The target was a four-helix bundle protein from a Myxococcales bacterium.

Target sequence: MSLRIQTTALEVISLLRPLMPRLRRFDSSLANQIARSASSVALNIGEGEHSSGGTRRQRYLSAAGSANETCSALKVALAWGYLQRQDCEVLFQRLDHILAVLWKLTRTA

Starting nanobody, numbered sequentially along the chain: QVQLQESGGGLVQPGGSLRLSCSASGSKKIPNMMGWYRQALGKQRELVANINPKGYTNYIDSVKGRFTISRDNAKNMVYLQMNSLKPEDTAVYFCNAKNAIGSNRSLIEQYWGQGTQVTVSS

Co-folded model of the target and the binder:
């Protein structure tokens, strides 16, 4: 059940793909930041999956950091007008879900 | 400080055309983004079109093929040519300009014009 968030992270990348040409035309640095941080979410979840203890927790915390970075960068894109609100609604929903699950996986009892 | 002045609004019949103009003053550099937003009565302000200094444009779907945004960087002017106007295009149209604060493009300063009314009715 927690591994479903790696599938969700890949869905985020799929949703970003059609937006990337427009983002690159307006702001290639921001576009690259979004691409890197979104990929990092999936990669860190995958590494955490095959790790344990503190190493797993560190990987999941890194994934959460990358998901937050992706959200923040998308908000910057909205503020500039590179993207419209409707372009990002499903993206934010998926990222919020990933963050909620990662918080649950990384909280201390 | 950027001051924005719109002109070109008015009353037009369906199928007609209008050209909105916006002048930007009070800044030596070209704004990083300029565009047009609109607000219909009782609705939230929405993006219509924007354009960057290189001439790349973005439009909402409902105006694609009918509206054209353009700019004259030398004069700090932006234009919105509105063709095939429909009653649903009725709104106050606002010019908008955005600049980065310093070198950090995540910190944005934006400016609005006073708005110009566009009314499309038979």
């Amino acid at each position: 059940m927690s591994l479903r968030i790696q599938t969700t992270a890949l869905e985020v990348i799929s949703l970003l793909r059609p937006l990337m040409p427009r983002l690159r035309r307006f702001d290639s640095s921001l576009a690259n930041q979004i691409a890197r941080s979104a990929s990092s979410v999936a990669l860190n979840i995958g590494e955490g999956e095959h790790s344990s203890g503190g190493t797993r927790r560190q990987r999941y915390l890194s994934a959460a950091g990358s998901a937050n970075e992706t959200c923040s960068a998308l908000k910057v894109a909205l503020a500039w007008g590179y993207l419209q609100r409707q372009d990002c609604e499903v993206l934010f929903q998926r990222l919020d879900h990933i963050l909620a699950v990662l918080w649950k996986l990384t909280r201390t009892a | 400080q950027v001051q924005l002045q719109e002109s070109g609004g008015g009353l037009v019949q369906p199928g007609g055309s209008l050209r909105l103009s916006c002048s930007a003053s009070g800044s030596k550099k070209i704004p990083n983004m300029m565009g047009w937003y609109r607000q219909a009565l009782g609705k939230q302000r929405e993006l219509v079109a924007n354009i960057n200094p290189k001439g790349y444009t973005n439009y909402i779907d409902s105006v694609k093929g009918r509206f054209t945004i353009s700019r004259d960087n030398a004069k700090n002017m932006v234009y919105l040519q509105m063709n095939s106007l429909k009653p649903e295009d009725t709104a106050v149209y606002f010019c908008n300009a955005k600049n980065a604060i310093g070198s950090n493009r995540s910190l944005i300063e934006q400016y609005w014009g006073q708005g110009t009314q566009v009314t499309v009715s038979s």

All structures and binding effects described here were computed rather than measured.

## Design 1

Tyr56→Ala in CDR2 was paired with Ile108→Val in CDR3. Tyr56 had rested against target Arg25, and Ile108 against target Ala79 and Trp80. Together they improved predicted affinity, and this design became the parent. Val108 kept its partners, Ala56 added target Phe26, and the binder's Thr57 backbone gained a hydrogen bond to Arg25, although Asn58 lost one to target Gly81. Smaller side chains may have allowed a closer approach.

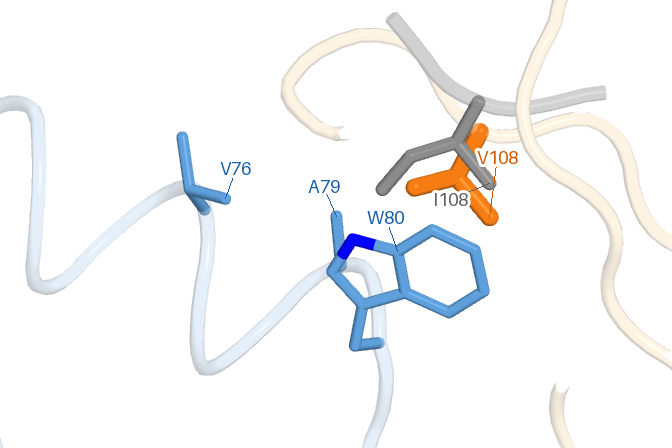
Ile108→Val beside target Val76, Ala79 and Trp80, with the old side chain gray, the new one orange and the target blue. Here and below, any dashes link polar atoms that lie close in one sampled model; some don't hold up in repeat predictions, and the text doesn't count them.

## Design 2

Ala56→Tyr and Val108→Ile undid those mutations, while Ser106→Tyr replaced a CDR3 residue that grazed target Val76. The variant was predicted to lose much affinity. Tyr106 met Val76 and hydrogen-bonded to target Gln33, but the Thr57 bond disappeared, as did the packing of binder Arg105 against target Trp80. Added bulk may have shifted the binder.

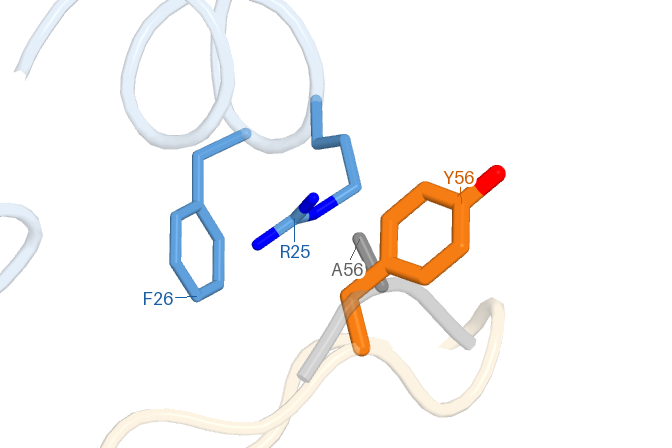
Ala56→Tyr beside target Arg25 and Phe26.

## Design 3

Val108→Tyr enlarged the side chain against target Ala79 and Trp80. Predicted affinity went down. Tyrosine kept both partners, but despite new contacts elsewhere, binder Lys98 left Ala79 and the Thr57 bond was lost. The ring was probably too large to fit without disturbing the rest of the interface.

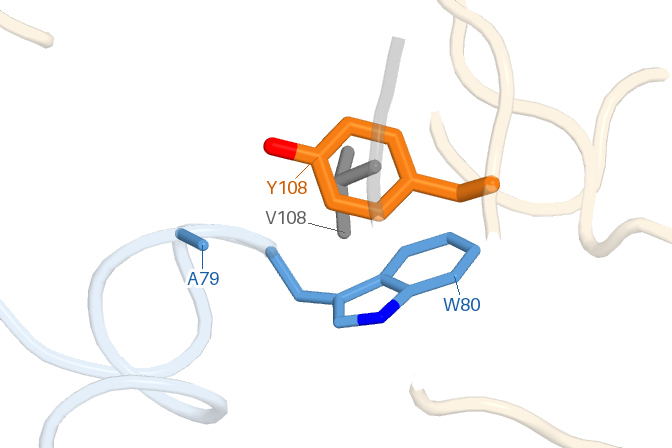
Val108→Tyr beside target Ala79 and Trp80.

## Design 4

Pro31→Phe, Pro53→Ser and Asn99→Gln changed a residue in each CDR. Neither proline had steadily touched the target, and Asn99 only brushed target Trp80. According to the model, the combination increased binding, and it became the parent. No contact was gained, and binder Met33 lost touch with Trp80, so the contacts did not explain the improvement.

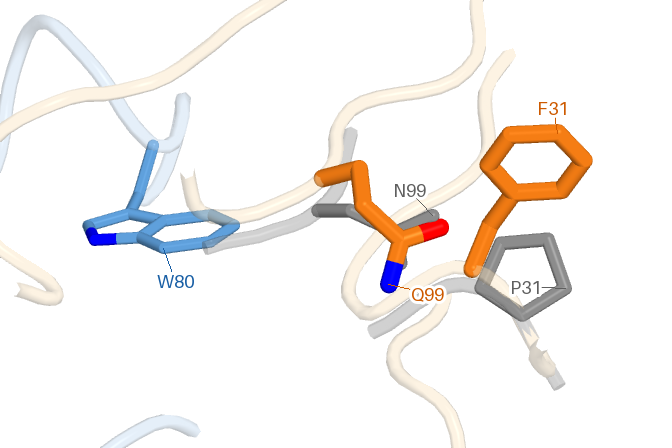
Asn99→Gln and Pro31→Phe, shown with target Trp80.

## Design 5

Asn52→Arg came with Arg105→Tyr. Asn52 had lain against target Phe26 and hydrogen-bonded to its backbone. Arg105 had formed a salt bridge with target Asp27, leaned on Trp80, and hydrogen-bonded to Tyr82 and the Trp80 backbone. With these mutations, the modelled grip was far worse, and no reliable pose emerged. Losing the salt bridge or crowding Phe26 could have been responsible.

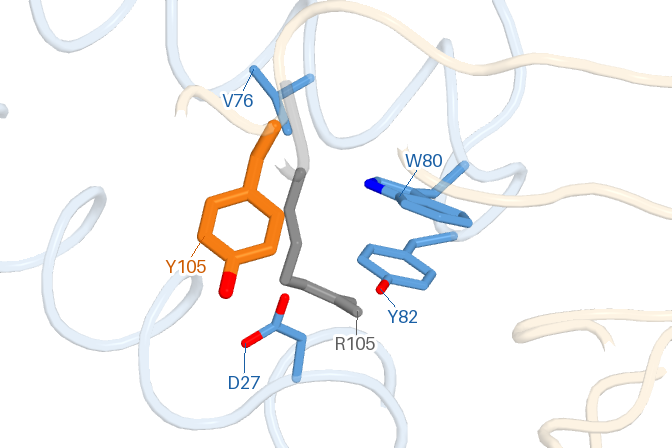
Arg105→Tyr laid onto the parent's pose, near target Asp27, Trp80 and Tyr82.

## Design 6

Asn58→Arg, Lys98→Tyr and Ala100→Tyr were combined. Asn58 had contacted target Arg22 and Phe26, Lys98 target Ala79 and Trp80, and Ala100 the same tryptophan. Relative to the parent, the predicted association weakened greatly. The binder could not be placed with confidence, perhaps because the rings crowded Trp80 or Arg58 repelled Arg22.

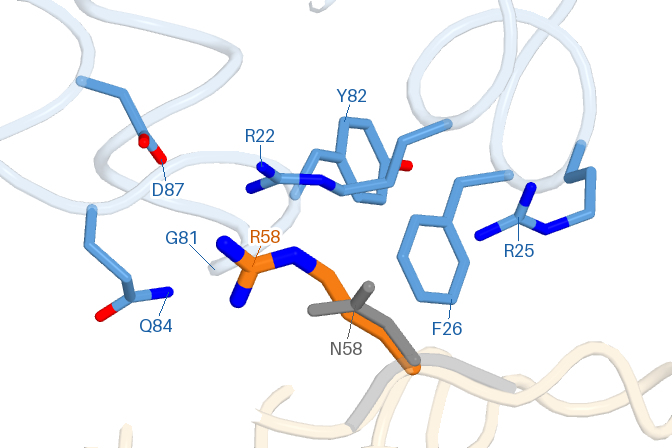
Asn58→Arg laid onto the parent's pose, near target Arg22, Arg25 and Phe26.

## Design 7

Thr57→Val altered the residue whose backbone bonded to target Arg25, and Lys98→Leu shortened the side chain against target Ala79 and Trp80. Predicted affinity was severely compromised. Val57 lost the bond and only skimmed Arg25 and Phe26, while Leu98 reached Trp80 alone. Lysine's reach or a polar side chain at 57 may have mattered.

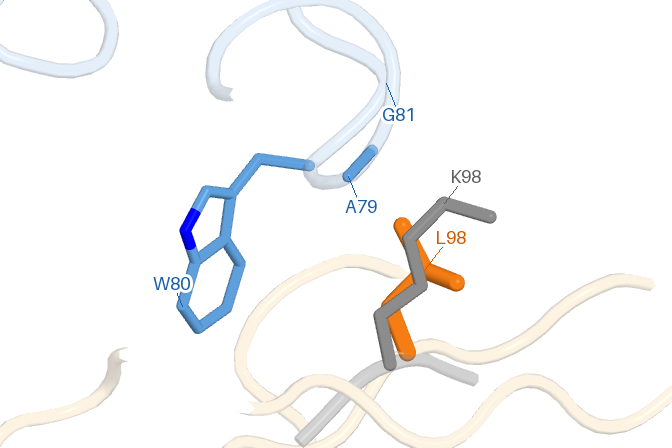
Lys98→Leu beside target Ala79, Trp80 and Gly81.

## Design 8

Thr57→Asp, Ala100→Asp and Arg105→Ile changed residues that had engaged target Arg25, Trp80 and the Asp27–Trp80–Tyr82 patch, respectively. The variant was predicted to lose affinity. Both aspartates preserved the earlier contacts, but Ile105 made no lasting contact, suggesting that the loss of arginine was the main cost.

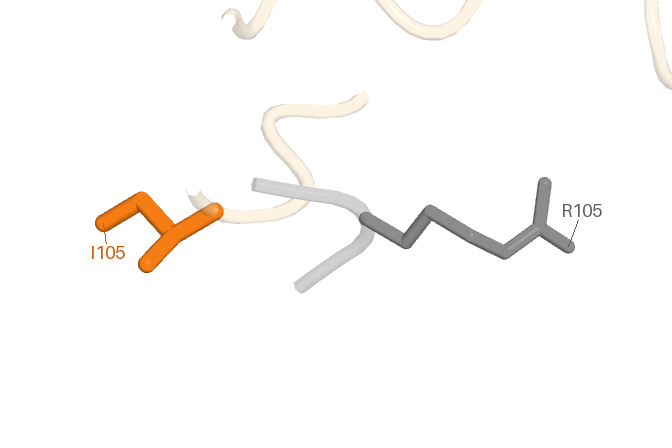
Arg105→Ile, with the old binder laid onto the new pose and no target residue near enough to draw.

## Design 9

Asn50→His replaced a CDR2 residue hydrogen-bonded to the backbone of target Gly81. It came with Lys98→Ser and Ala100→Asn, both at positions touching target Trp80. Predicted affinity fell steeply, leaving no dependable pose. Histidine may have fitted the backbone bond poorly, and serine was probably too short to stand in for lysine.

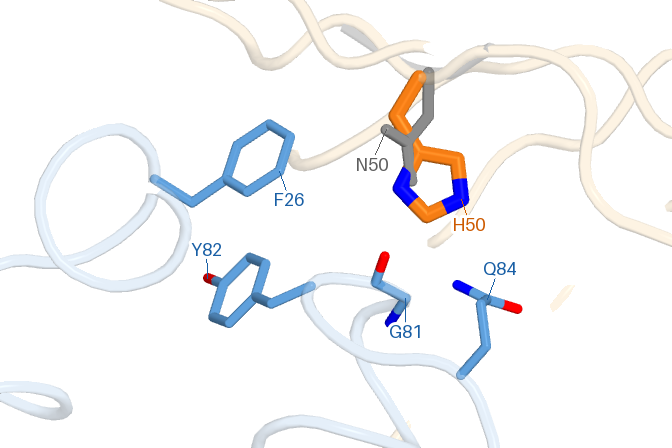
Asn50→His laid onto the parent's pose, near target Phe26, Gly81 and Tyr82.

## Design 10

Asn50→Thr, Asn58→Trp and Arg105→Phe replaced polar residues facing target Gly81, Arg22 and Asp27, respectively. According to the model, binding decreased sharply. Thr50 traded its hydrogen bond for contact with target Phe26, and Trp58 kept the old partners. Phe105 held Trp80 but lost Asp27 and Tyr82, while binder Ala56 left Arg25. Hydrophobic surface apparently could not make up for the polar bonds.

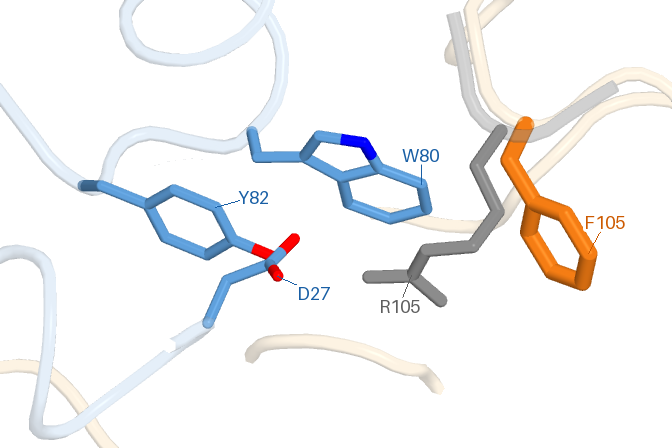
Arg105→Phe beside target Asp27, Trp80 and Tyr82.

## Design 11

Asn32→Glu changed a CDR1 residue lying against target Trp80. With it, the binder was predicted to grip better, and it became the parent. Glu32 touched the same tryptophan, so the contacts gave no explanation. Its charge or extra length may have helped.

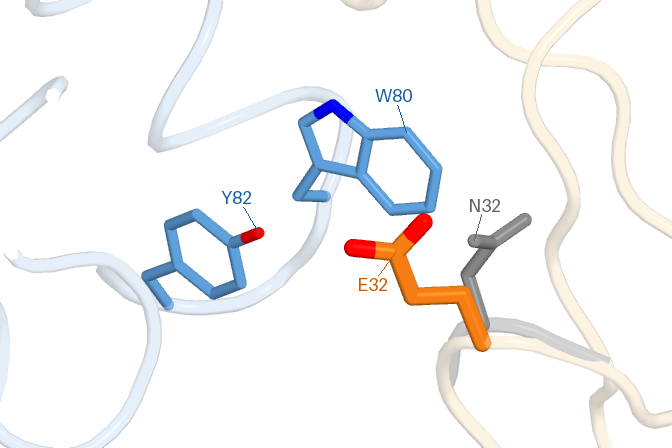
Asn32→Glu beside target Trp80 and Tyr82.

## Design 12

Asn58→Gln lengthened the side chain at target Arg22 and Phe26, and Ser106→Met the one just reaching target Val76. Relative to the parent, the modelled association weakened. Gln58 kept its partners and Met106 settled against Val76, which left the decline unexplained.

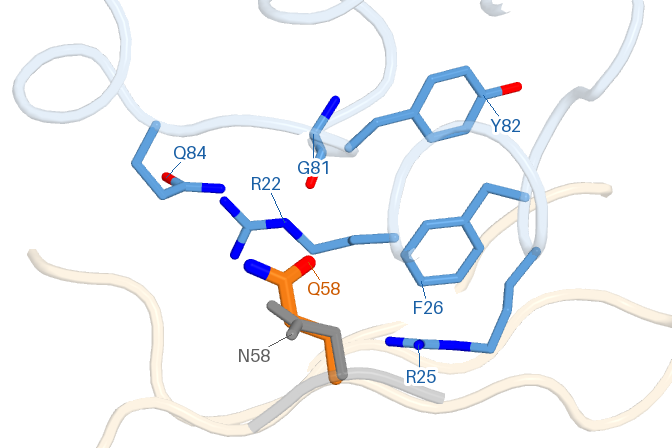
Asn58→Gln beside target Arg22, Arg25 and Phe26.

## Design 13

Glu32→Ser, Asn50→Ser and Asn58→Gly trimmed side chains that had met target Trp80, Gly81 and the Arg22–Phe26 pair, respectively. The resulting predicted affinity was badly compromised, and the pose was uncertain. Too little side chain may have remained to hold the target.

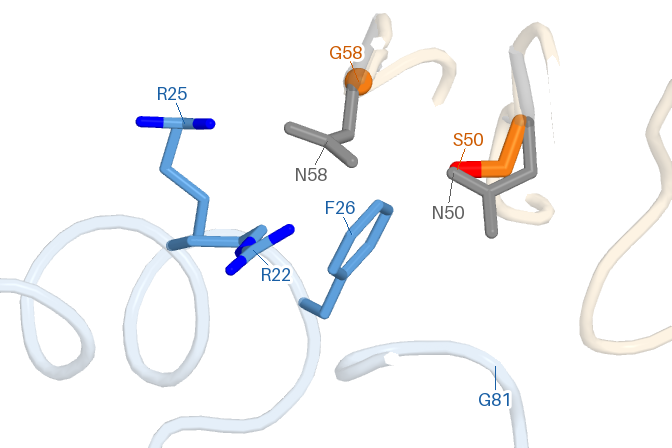
Asn58→Gly and Asn50→Ser laid onto the parent's pose, near target Arg22, Phe26 and Gly81.

## Design 14

Ala100→Ser added a hydroxyl next to target Trp80. The variant was predicted to keep about the same affinity, and the parent was retained. Serine preserved the contact, probably because it was nearly as small as alanine.

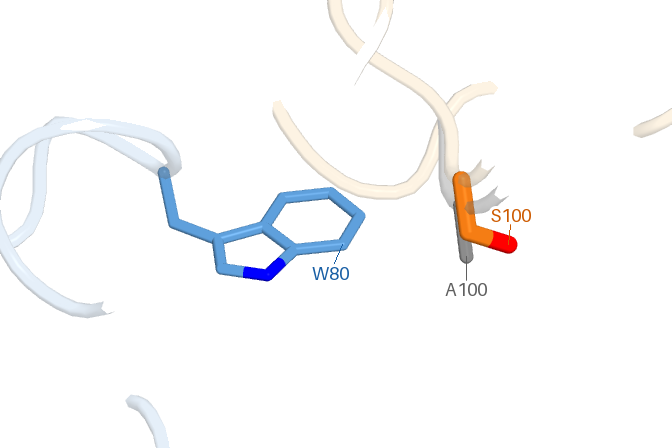
Ala100→Ser beside target Trp80.

## Design 15

Asn50→Asp and Thr57→Ser altered residues hydrogen-bonded to target Gly81 and Arg25, respectively. Predicted affinity dropped a long way, and no trustworthy pose was found. Aspartate lacks asparagine's hydrogen-bond donor, a plausible cause, although the serine could have contributed.

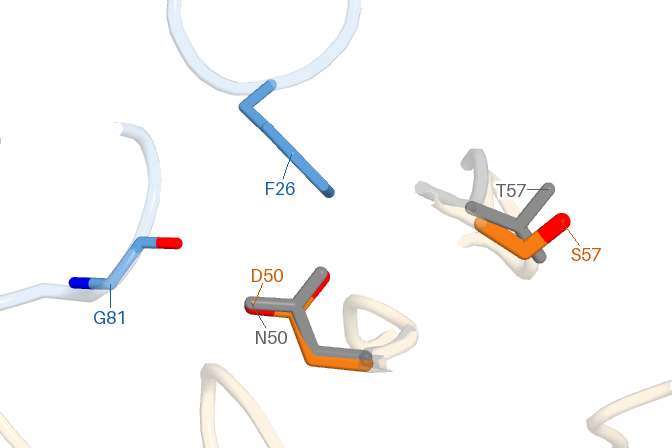
Asn50→Asp and Thr57→Ser laid onto the parent's pose, near target Phe26 and Gly81.

## Design 16

Glu32→Asn, Ala56→Tyr and Val108→Ile restored starting residues at positions touching target Trp80, Arg25 with Phe26, and Ala79 with Trp80, respectively. According to the model, binding decreased greatly. Tyr56 lost Phe26, while binder Asn58 gained a hydrogen bond to target Arg22 and Arg105 added contact with Asp27. The decline agreed with the gains in designs 1 and 11, without singling out one position.

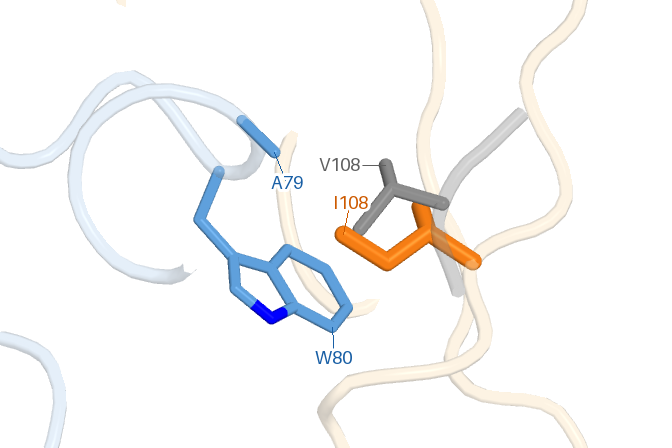
Val108→Ile beside target Ala79 and Trp80.

## Design 17

Ala56→Ser and Asn58→Gly changed residues around target Phe26, and Arg105→Lys changed the partner of target Asp27. With these mutations, the modelled grip was worse. Ser56 hydrogen-bonded to the target's Arg25 backbone, but Gly58 lost Arg22 and hardly reached Phe26. Lys105 held Trp80 without Asp27 or Tyr82, suggesting that positive charge alone could not replace arginine's branched guanidinium group.

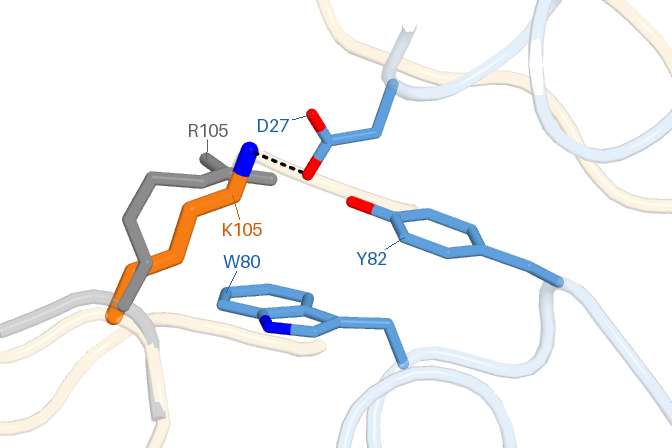
Arg105→Lys beside target Asp27, Trp80 and Tyr82.

## What the predictions favored

Design 11 was the best overall, with a confidently modelled interface and far better predicted binding than the start. It carried Pro31→Phe, Asn32→Glu, Pro53→Ser, Tyr56→Ala, Asn99→Gln and Ile108→Val.

Final sequence: QVQLQESGGGLVQPGGSLRLSCSASGSKKIFEMMGWYRQALGKQRELVANINSKGATNYIDSVKGRFTISRDNAKNMVYLQMNSLKPEDTAVYFCNAKQAIGSNRSLVEQYWGQGTQVTVSS

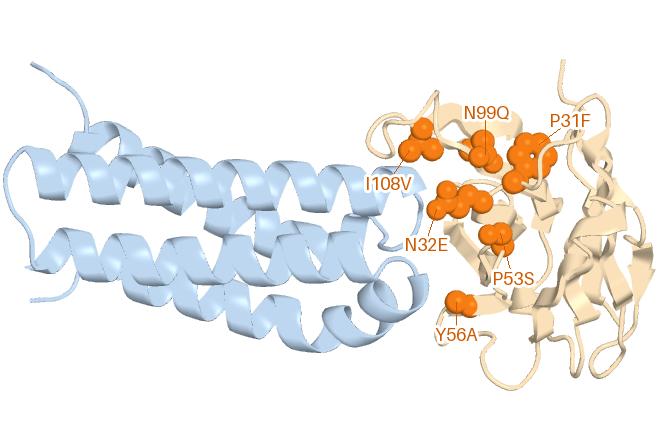
The final complex, with the target pale blue, the binder pale orange and the mutated side chains as orange spheres.

The predictions favored a binder built around target Trp80 and Phe26. Around Trp80, they preferred glutamate at binder position 32, a long lysine at 98, a small alanine or serine at 100 and a compact valine at 108. Around Phe26, the best design had Met33, Asn52, Asn58 and a small Ala56, with the Thr57 backbone bonded to target Arg25.

The main polar anchors appeared to be binder Arg105, linking target Asp27, Trp80 and Tyr82, and binder Asn50, bonded to the target's Gly81 backbone. Every design that replaced Asn50, Asn58, Lys98 or Arg105 had weaker predicted binding, although none of those mutations was tested alone.

The predictions argued against tyrosine at 108 and, less directly, against bulk at 56 or 106 and against trading polar bonds for hydrophobic contact.